Substitutions in a minibinder against a bacterial translational machinery protein

The target was a bacterial translational machinery protein, or possibly one domain of it.

Target sequence: MSEHYHALVWIDHQEAKIFQFNATDVDATRVRSDHPHQHIHHKANTRGSGHAPVDEDFLERVTQTVMGAGAILITGPANAKKELAAHIARVHPDVGKRISGIETLDHPSDGELVALARRFFKADDRMHSQLHR

Starting binder sequence: HEERRRERRRRNREERRRLREQIRYLATRLSAAEESGNPDPEEIRRLRRQIDPLKMALMEVLERMLREEQ

Folding the sequences together gives this model.
Amino acid sequence: MSEHYHALVWIDHQEAKIFQFNATDVDATRVRSDHPHQHIHHKANTRGSGHAPVDEDFLERVTQTVMGAGAILITGPANAKKELAAHIARVHPDVGKRISGIETLDHPSDGELVALARRFFKADDRMHSQLHR
Amino acid sequence: HEERRRERRRRNREERRRLREQIRYLATRLSAAEESGNPDPEEIRRLRRQIDPLKMALMEVLERMLREEQ
Repeated sequence: MSEHYHALVWIDHQEAKIFQFNATDVDATRVRSDHPHQHIHHKANTRGSGHAPVDEDFLERVTQTVMGAGAILITGPANAKKELAAHIARVHPDVGKRISGIETLDHPSDGELVALARRFFKADDRMHSQLHR
Repeated sequence: HEERRRERRRRNREERRRLREQIRYLATRLSAAEESGNPDPEEIRRLRRQIDPLKMALMEVLERMLREEQ
């Protein structure tokens, strides 16, 4: 089984860091948002509201990166993680069913990230009932 | 400042390379053990248990490298 069983996503509004695991390796991918371009240079349309445009192209590129994963854990410091989950559920419902959780992670130390990955990886061990003959 | 940053990047790249080499070596042995005409389940389990912490360490290095690219 060299396909990715798990994807761990850390996402904010500027980028996503994606770690994908298979039996023998870890892959890391960065996806960058094309925003924060400032088409509205005076920021009048963003008078403290949360109406900043959602970068759907960015969210879709993140989704495409993890499309083959059997389980997806989405993390991040703010609203982008919920925006990604909503995008996936709306546009790719089959991928949305593989989202195992959405967790806040503002300041990912190496230790915190590893601990999350271990817990997530252990859940996959519980799902390893694919005993073939 | 810059000298410390260069040294950290060099150390990270070296550790990434070392971890990948160790994982590849163990994965080659694991594949050979699984394909053996007489597979040893204890050896296969031992190899998997050796690979797992290396994958976690590699993840840690990769995350650190992505953070420092900014």

All structures and binding outcomes described here were computed rather than measured.

The first round put phenylalanine in place of Arg20, in the binder's first helix, and the variant was predicted to bind far more weakly than the starting baseline. Arg20 had only grazed the target's Val26, so its contacts did not explain the loss, and the variant could not be placed reliably on the target.

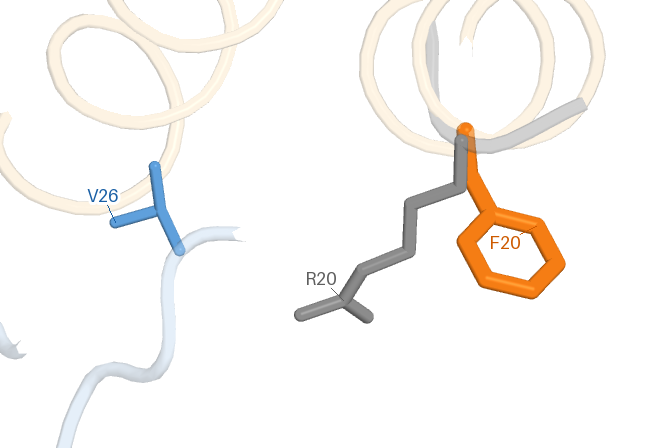
Phenylalanine (new, orange) in place of Arg20 (old, gray) near Val26 (target, blue), with the variant laid onto the earlier design's pose. Throughout, dashed lines are the polar contacts of just the one model drawn; a bond that most other predictions lack is treated as absent in the text.

Carrying leucine in place of Lys55 and lysine in place of Arg67, both in the second helix, the binder formed a stronger predicted interaction. Lys55 had hydrogen-bonded to the target's backbone at Asn22 and Ala23, whereas leucine rested against Thr24 and Asp25. Position 67 exchanged a hydrogen bond to the backbone of the target's Pro108 for a salt bridge with Asp110. Neither substitution could be credited alone, and both entered the baseline.

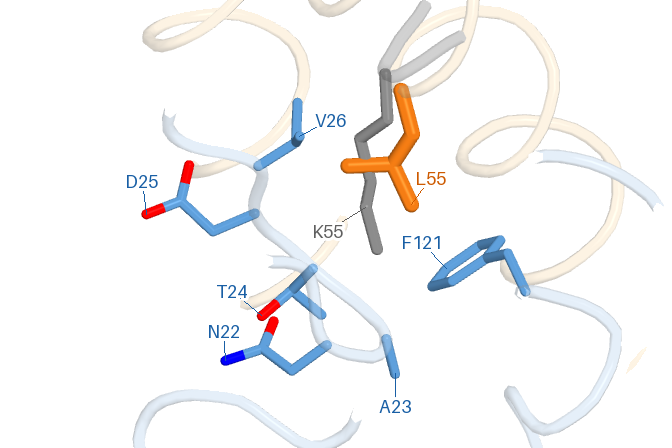
Leucine in place of Lys55, with target residues Asn22 to Val26 and Phe121.

Glutamate in place of Gln70, at the binder's tip, brought no change in predicted binding. Glutamine had brushed the target's Arg30 and Arg32, and glutamate merely brushed Arg30, forming no salt bridge despite its complementary charge. Gln70 stayed.

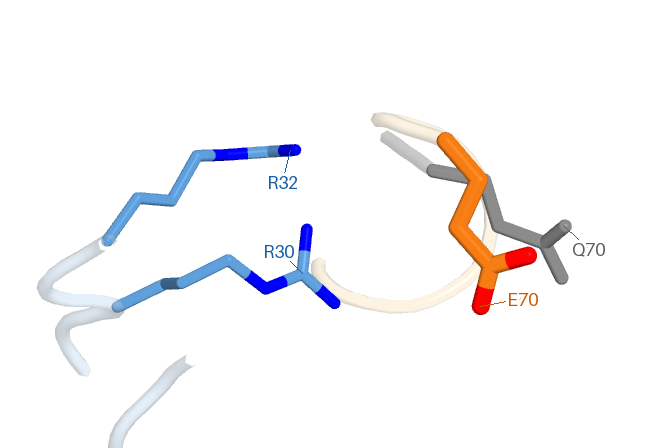
Glutamate in place of Gln70, with the target's Arg30 and Arg32.

For aspartate in place of Glu60, the computed verdict was strongly unfavorable. Glutamate had leaned from the second helix onto the target's Val114, and the variant had no dependable bound structure. Since charge was conserved, aspartate's shorter reach or poorer helix-forming tendency may have been responsible. Glu60 was kept.

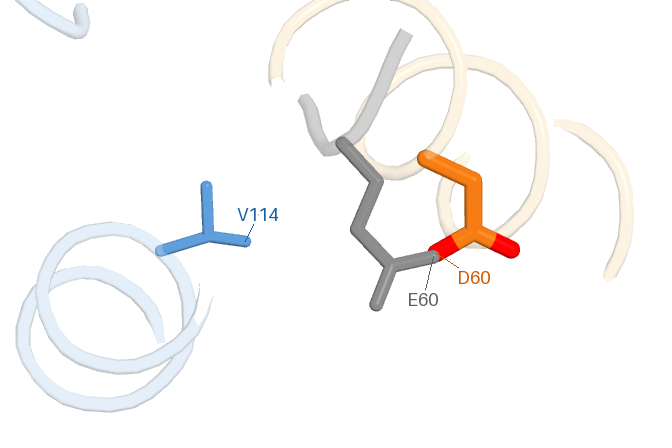
Aspartate in place of Glu60, with the target's Val114.

With lysine in place of Arg20, predicted affinity was maintained. In the current baseline, arginine formed salt bridges with the target's Asp25 and Asp27 and a hydrogen bond to the Val26 backbone. Lysine kept only the salt bridges, suggesting that positive charge was what mattered, which would also fit the phenylalanine result. Arg20 remained.

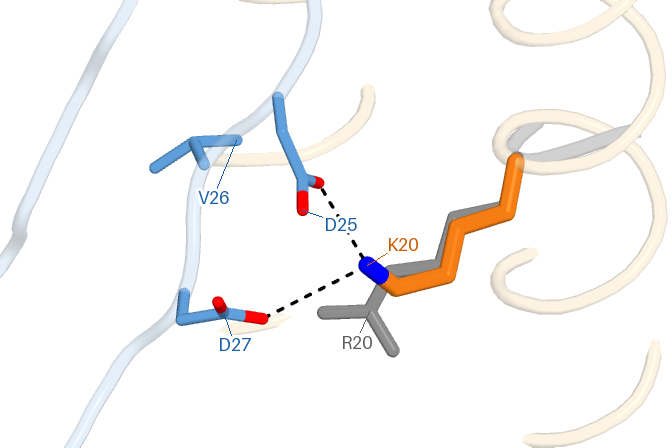
Lysine in place of Arg20, with the target's Asp25, Val26 and Asp27.

The variant with lysine in place of Ile23 was judged a severely impaired binder in the modelling. Isoleucine had reached from the first helix to Thr24 in a target loop, and no trustworthy complex emerged with lysine. A flexible, charged side chain probably suited this nonpolar contact poorly, and Ile23 was retained.

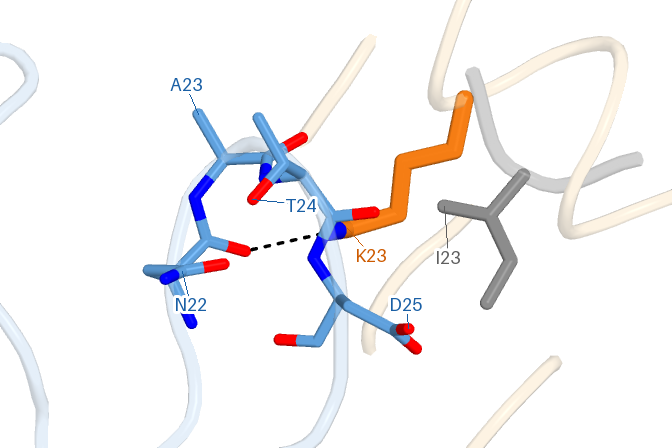
Lysine in place of Ile23, with target residues Asn22 to Asp25.

With valine in place of Leu55, the binder was expected to be much weaker than the baseline. Leucine had lain against the target's Thr24 and Asp25, while the variant's position on the target was uncertain. Valine, shorter and branched near the backbone, may have reached less well or strained the helix. Leu55 stayed.

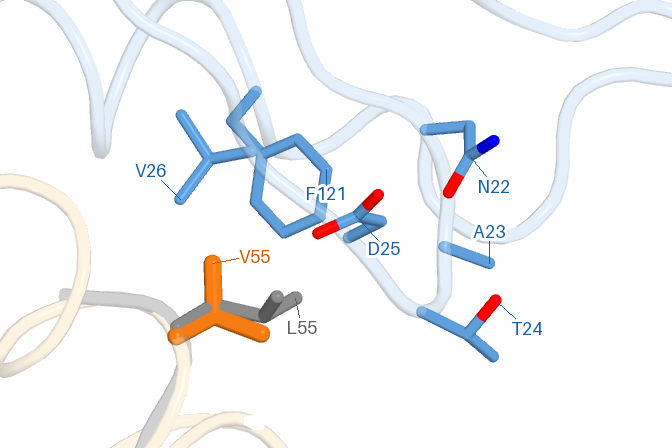
Valine in place of Leu55, laid onto the earlier design's pose, with target residues Asn22 to Val26 and Phe121.

Carrying glycine in place of Met59, the binder made a far weaker predicted interaction. Methionine had filled a hydrophobic patch between the target's strand residue Phe19 and helix residues Leu113, Val114 and Ala117. Glycine, lacking a side chain, gave no reliable complex, presumably because it emptied this patch and loosened the second helix. Met59 was kept.

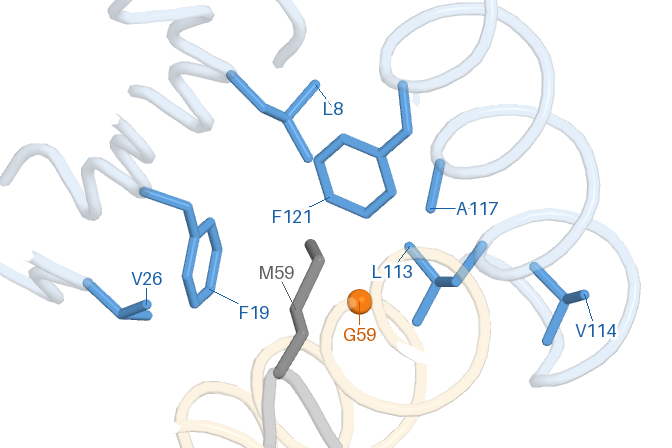
Glycine in place of Met59, with the target's Leu8, Phe19, Val26, Leu113, Val114, Ala117 and Phe121.

Aspartate in place of Pro53 brought an improvement in predicted binding. Proline had made no lasting contact, whereas aspartate formed a salt bridge with the target's Arg118, and the binder's Met56 additionally reached the target's Ala117. The charge pairing probably helped, as might removing a proline from the second helix. Asp53 joined the baseline.

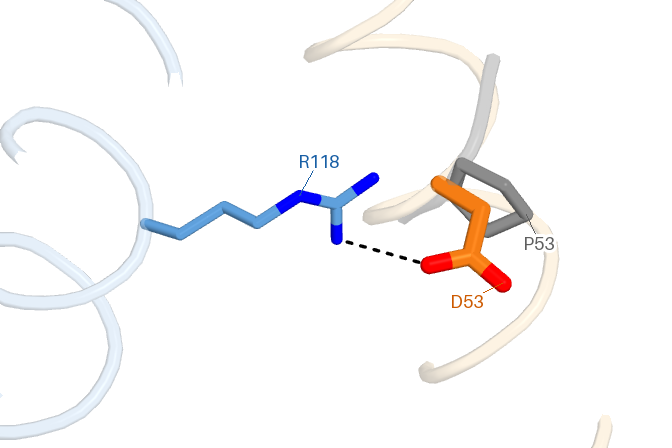
Aspartate in place of Pro53, with the target's Arg118.

For isoleucine in place of Glu63, also in the second helix, the computed verdict was favorable. Both residues touched the target's Phe19, Asp110 and Leu113, but glutamate had held a negative charge close to that of Asp110. Isoleucine likely relieved this repulsion and better matched the nonpolar neighbors. It was carried forward, although the binder's Met56 lost touch with the target's Ala117 and Phe121.

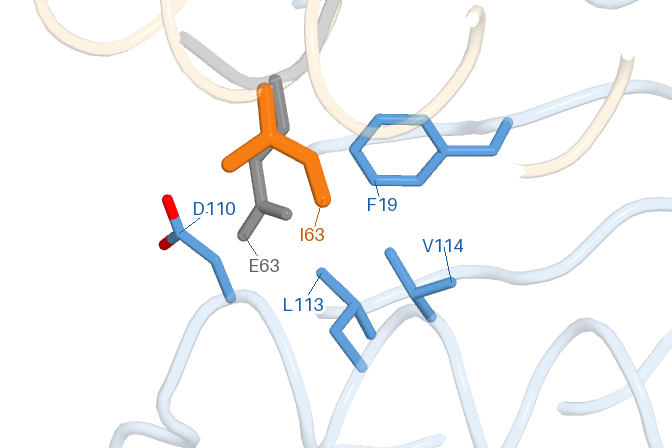
Isoleucine in place of Glu63, with the target's Phe19, Asp110, Leu113 and Val114.

With phenylalanine in place of Leu55 and leucine in place of Lys67, predicted affinity decreased sharply. The ring kept leucine's contacts with the target's Thr24, Asp25 and Phe121 and added Phe21 and Val26, but the binder's Met56 lost Phe21 and its Met59 lost Leu113. Leu67 touched the target's Lys17 and Asp110 without a salt bridge. Crowding and lost charge pairing may both have contributed, and neither substitution was adopted.

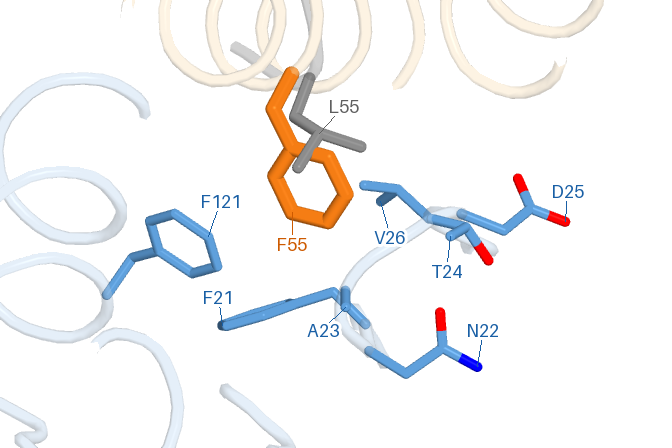
Phenylalanine in place of Leu55, with target residues Phe21 to Val26 and Phe121.

The variant with glutamine in place of Glu60 was modelled as an equivalent binder. Glutamine touched the target's Val114 more lightly than glutamate had. Together with the aspartate result, this suggested that side-chain length or helix preference mattered more here than negative charge. The baseline was unchanged.

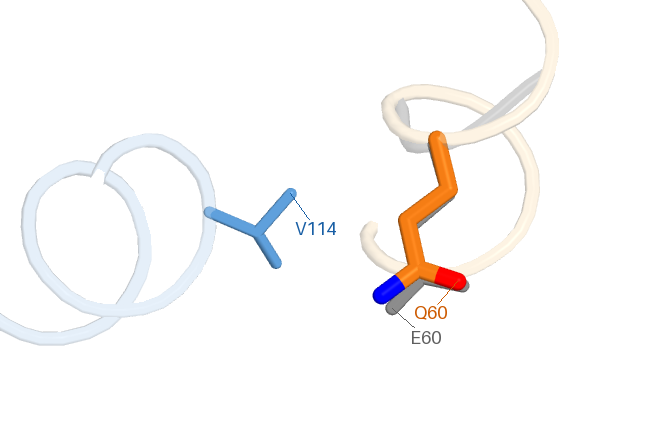
Glutamine in place of Glu60, with the target's Val114.

With alanine in place of Glu69, near the end of the second helix, the binder was expected to be about as good as the baseline. The salt bridge with the target's Arg30 gave way to faint contact with Arg30 and Arg32, so this peripheral pairing apparently contributed little. Glu69 nevertheless stayed.

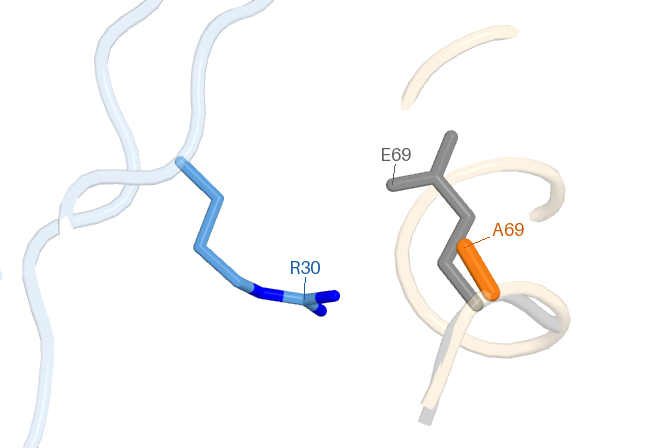
Alanine in place of Glu69, with the target's Arg30.

Carrying proline in place of Leu55 and methionine in place of Leu66, the binder formed a weaker predicted interaction. Methionine preserved leucine's contacts with the target's Lys17, Phe19, Ala28 and Arg30, including the backbone hydrogen bond to Arg30. Proline gave up the target's Thr24, Asp25 and Phe121 and only skimmed Val26. That made proline the likelier cause, though it was not tested alone. Both leucines remained.

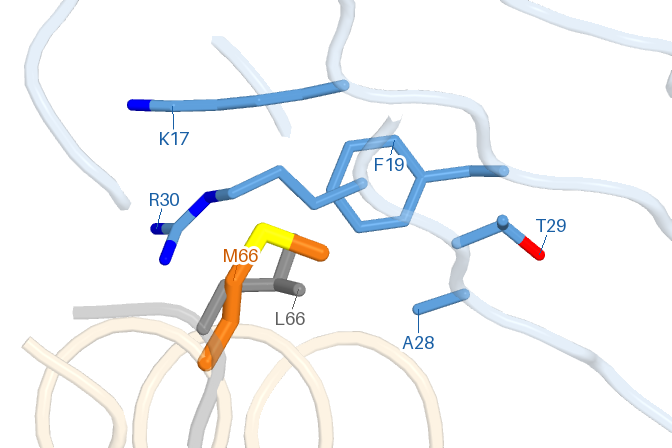
Methionine in place of Leu66, with the target's Lys17, Phe19, Ala28, Thr29 and Arg30.

Leucine in place of Lys67, on its own, led to a loss of predicted binding. The salt bridge with the target's Asp110 disappeared, leaving glancing contacts with Lys17, Arg30 and Asp110, charged surroundings that presumably offered leucine little. The decline was smaller than when Phe55 accompanied it, implying that the ring had added a cost. Lys67 was kept.

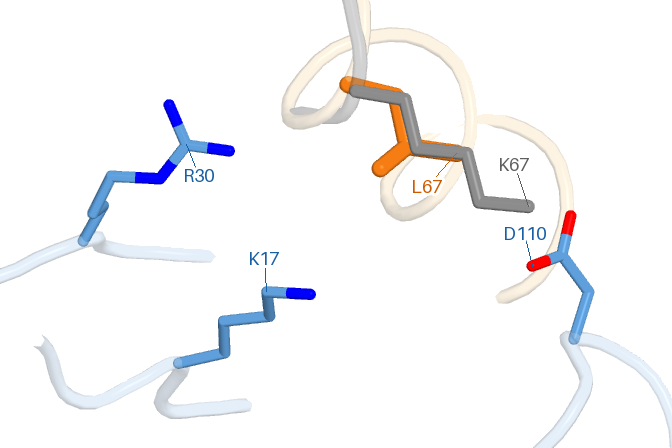
Leucine in place of Lys67, with the target's Lys17, Arg30 and Asp110.

For glutamine in place of Asp53 together with lysine in place of Glu60, the computed verdict was unfavorable. Gln53 lost the salt bridge with the target's Arg118, which paired with the binder's Asp52 instead. Lys60 still rested on the target's Val114, but the binder's Met56 and Met59 both lost the target's Phe21. The effects could not be separated, and neither substitution was kept.

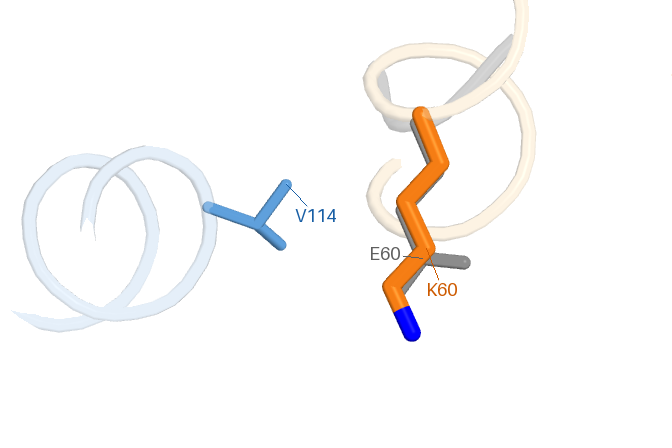
Lysine in place of Glu60, with the target's Val114.

The best design overall carried Asp53, Leu55, Ile63 and Lys67. It was predicted to bind far better than the starting design, with a confidently modelled interface.

Final binder sequence: HEERRRERRRRNREERRRLREQIRYLATRLSAAEESGNPDPEEIRRLRRQIDDLLMALMEVLIRMLKEEQ

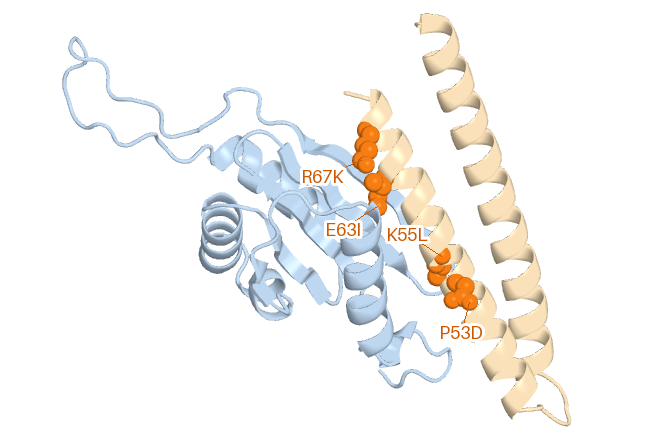
The final complex, with the target pale blue, the binder pale orange and side chains that differ from the start as orange spheres.

The predictions favored a binder whose second helix laid Met56, Met59, Ile63 and Leu66 along the target's nonpolar surface around Phe19, Phe21, Leu113 and Val114. Binder position 55 did best with leucine, since variants carrying valine, phenylalanine or proline all fared worse. Position 60 accepted glutamate or glutamine, and position 23 preferred isoleucine to lysine.

Around this core, the predictions favored complementary charges on the binder: arginine or lysine at 20 facing the target's Asp25 and Asp27, aspartate at 53 facing Arg118, and lysine at 67 facing Asp110. Binder positions 69 and 70 appeared forgiving. The choices to avoid were glycine at 59, aspartate at 60, an acid at 63 beside the target's Asp110, and hydrophobic replacements for the positive charges at 20 and 67.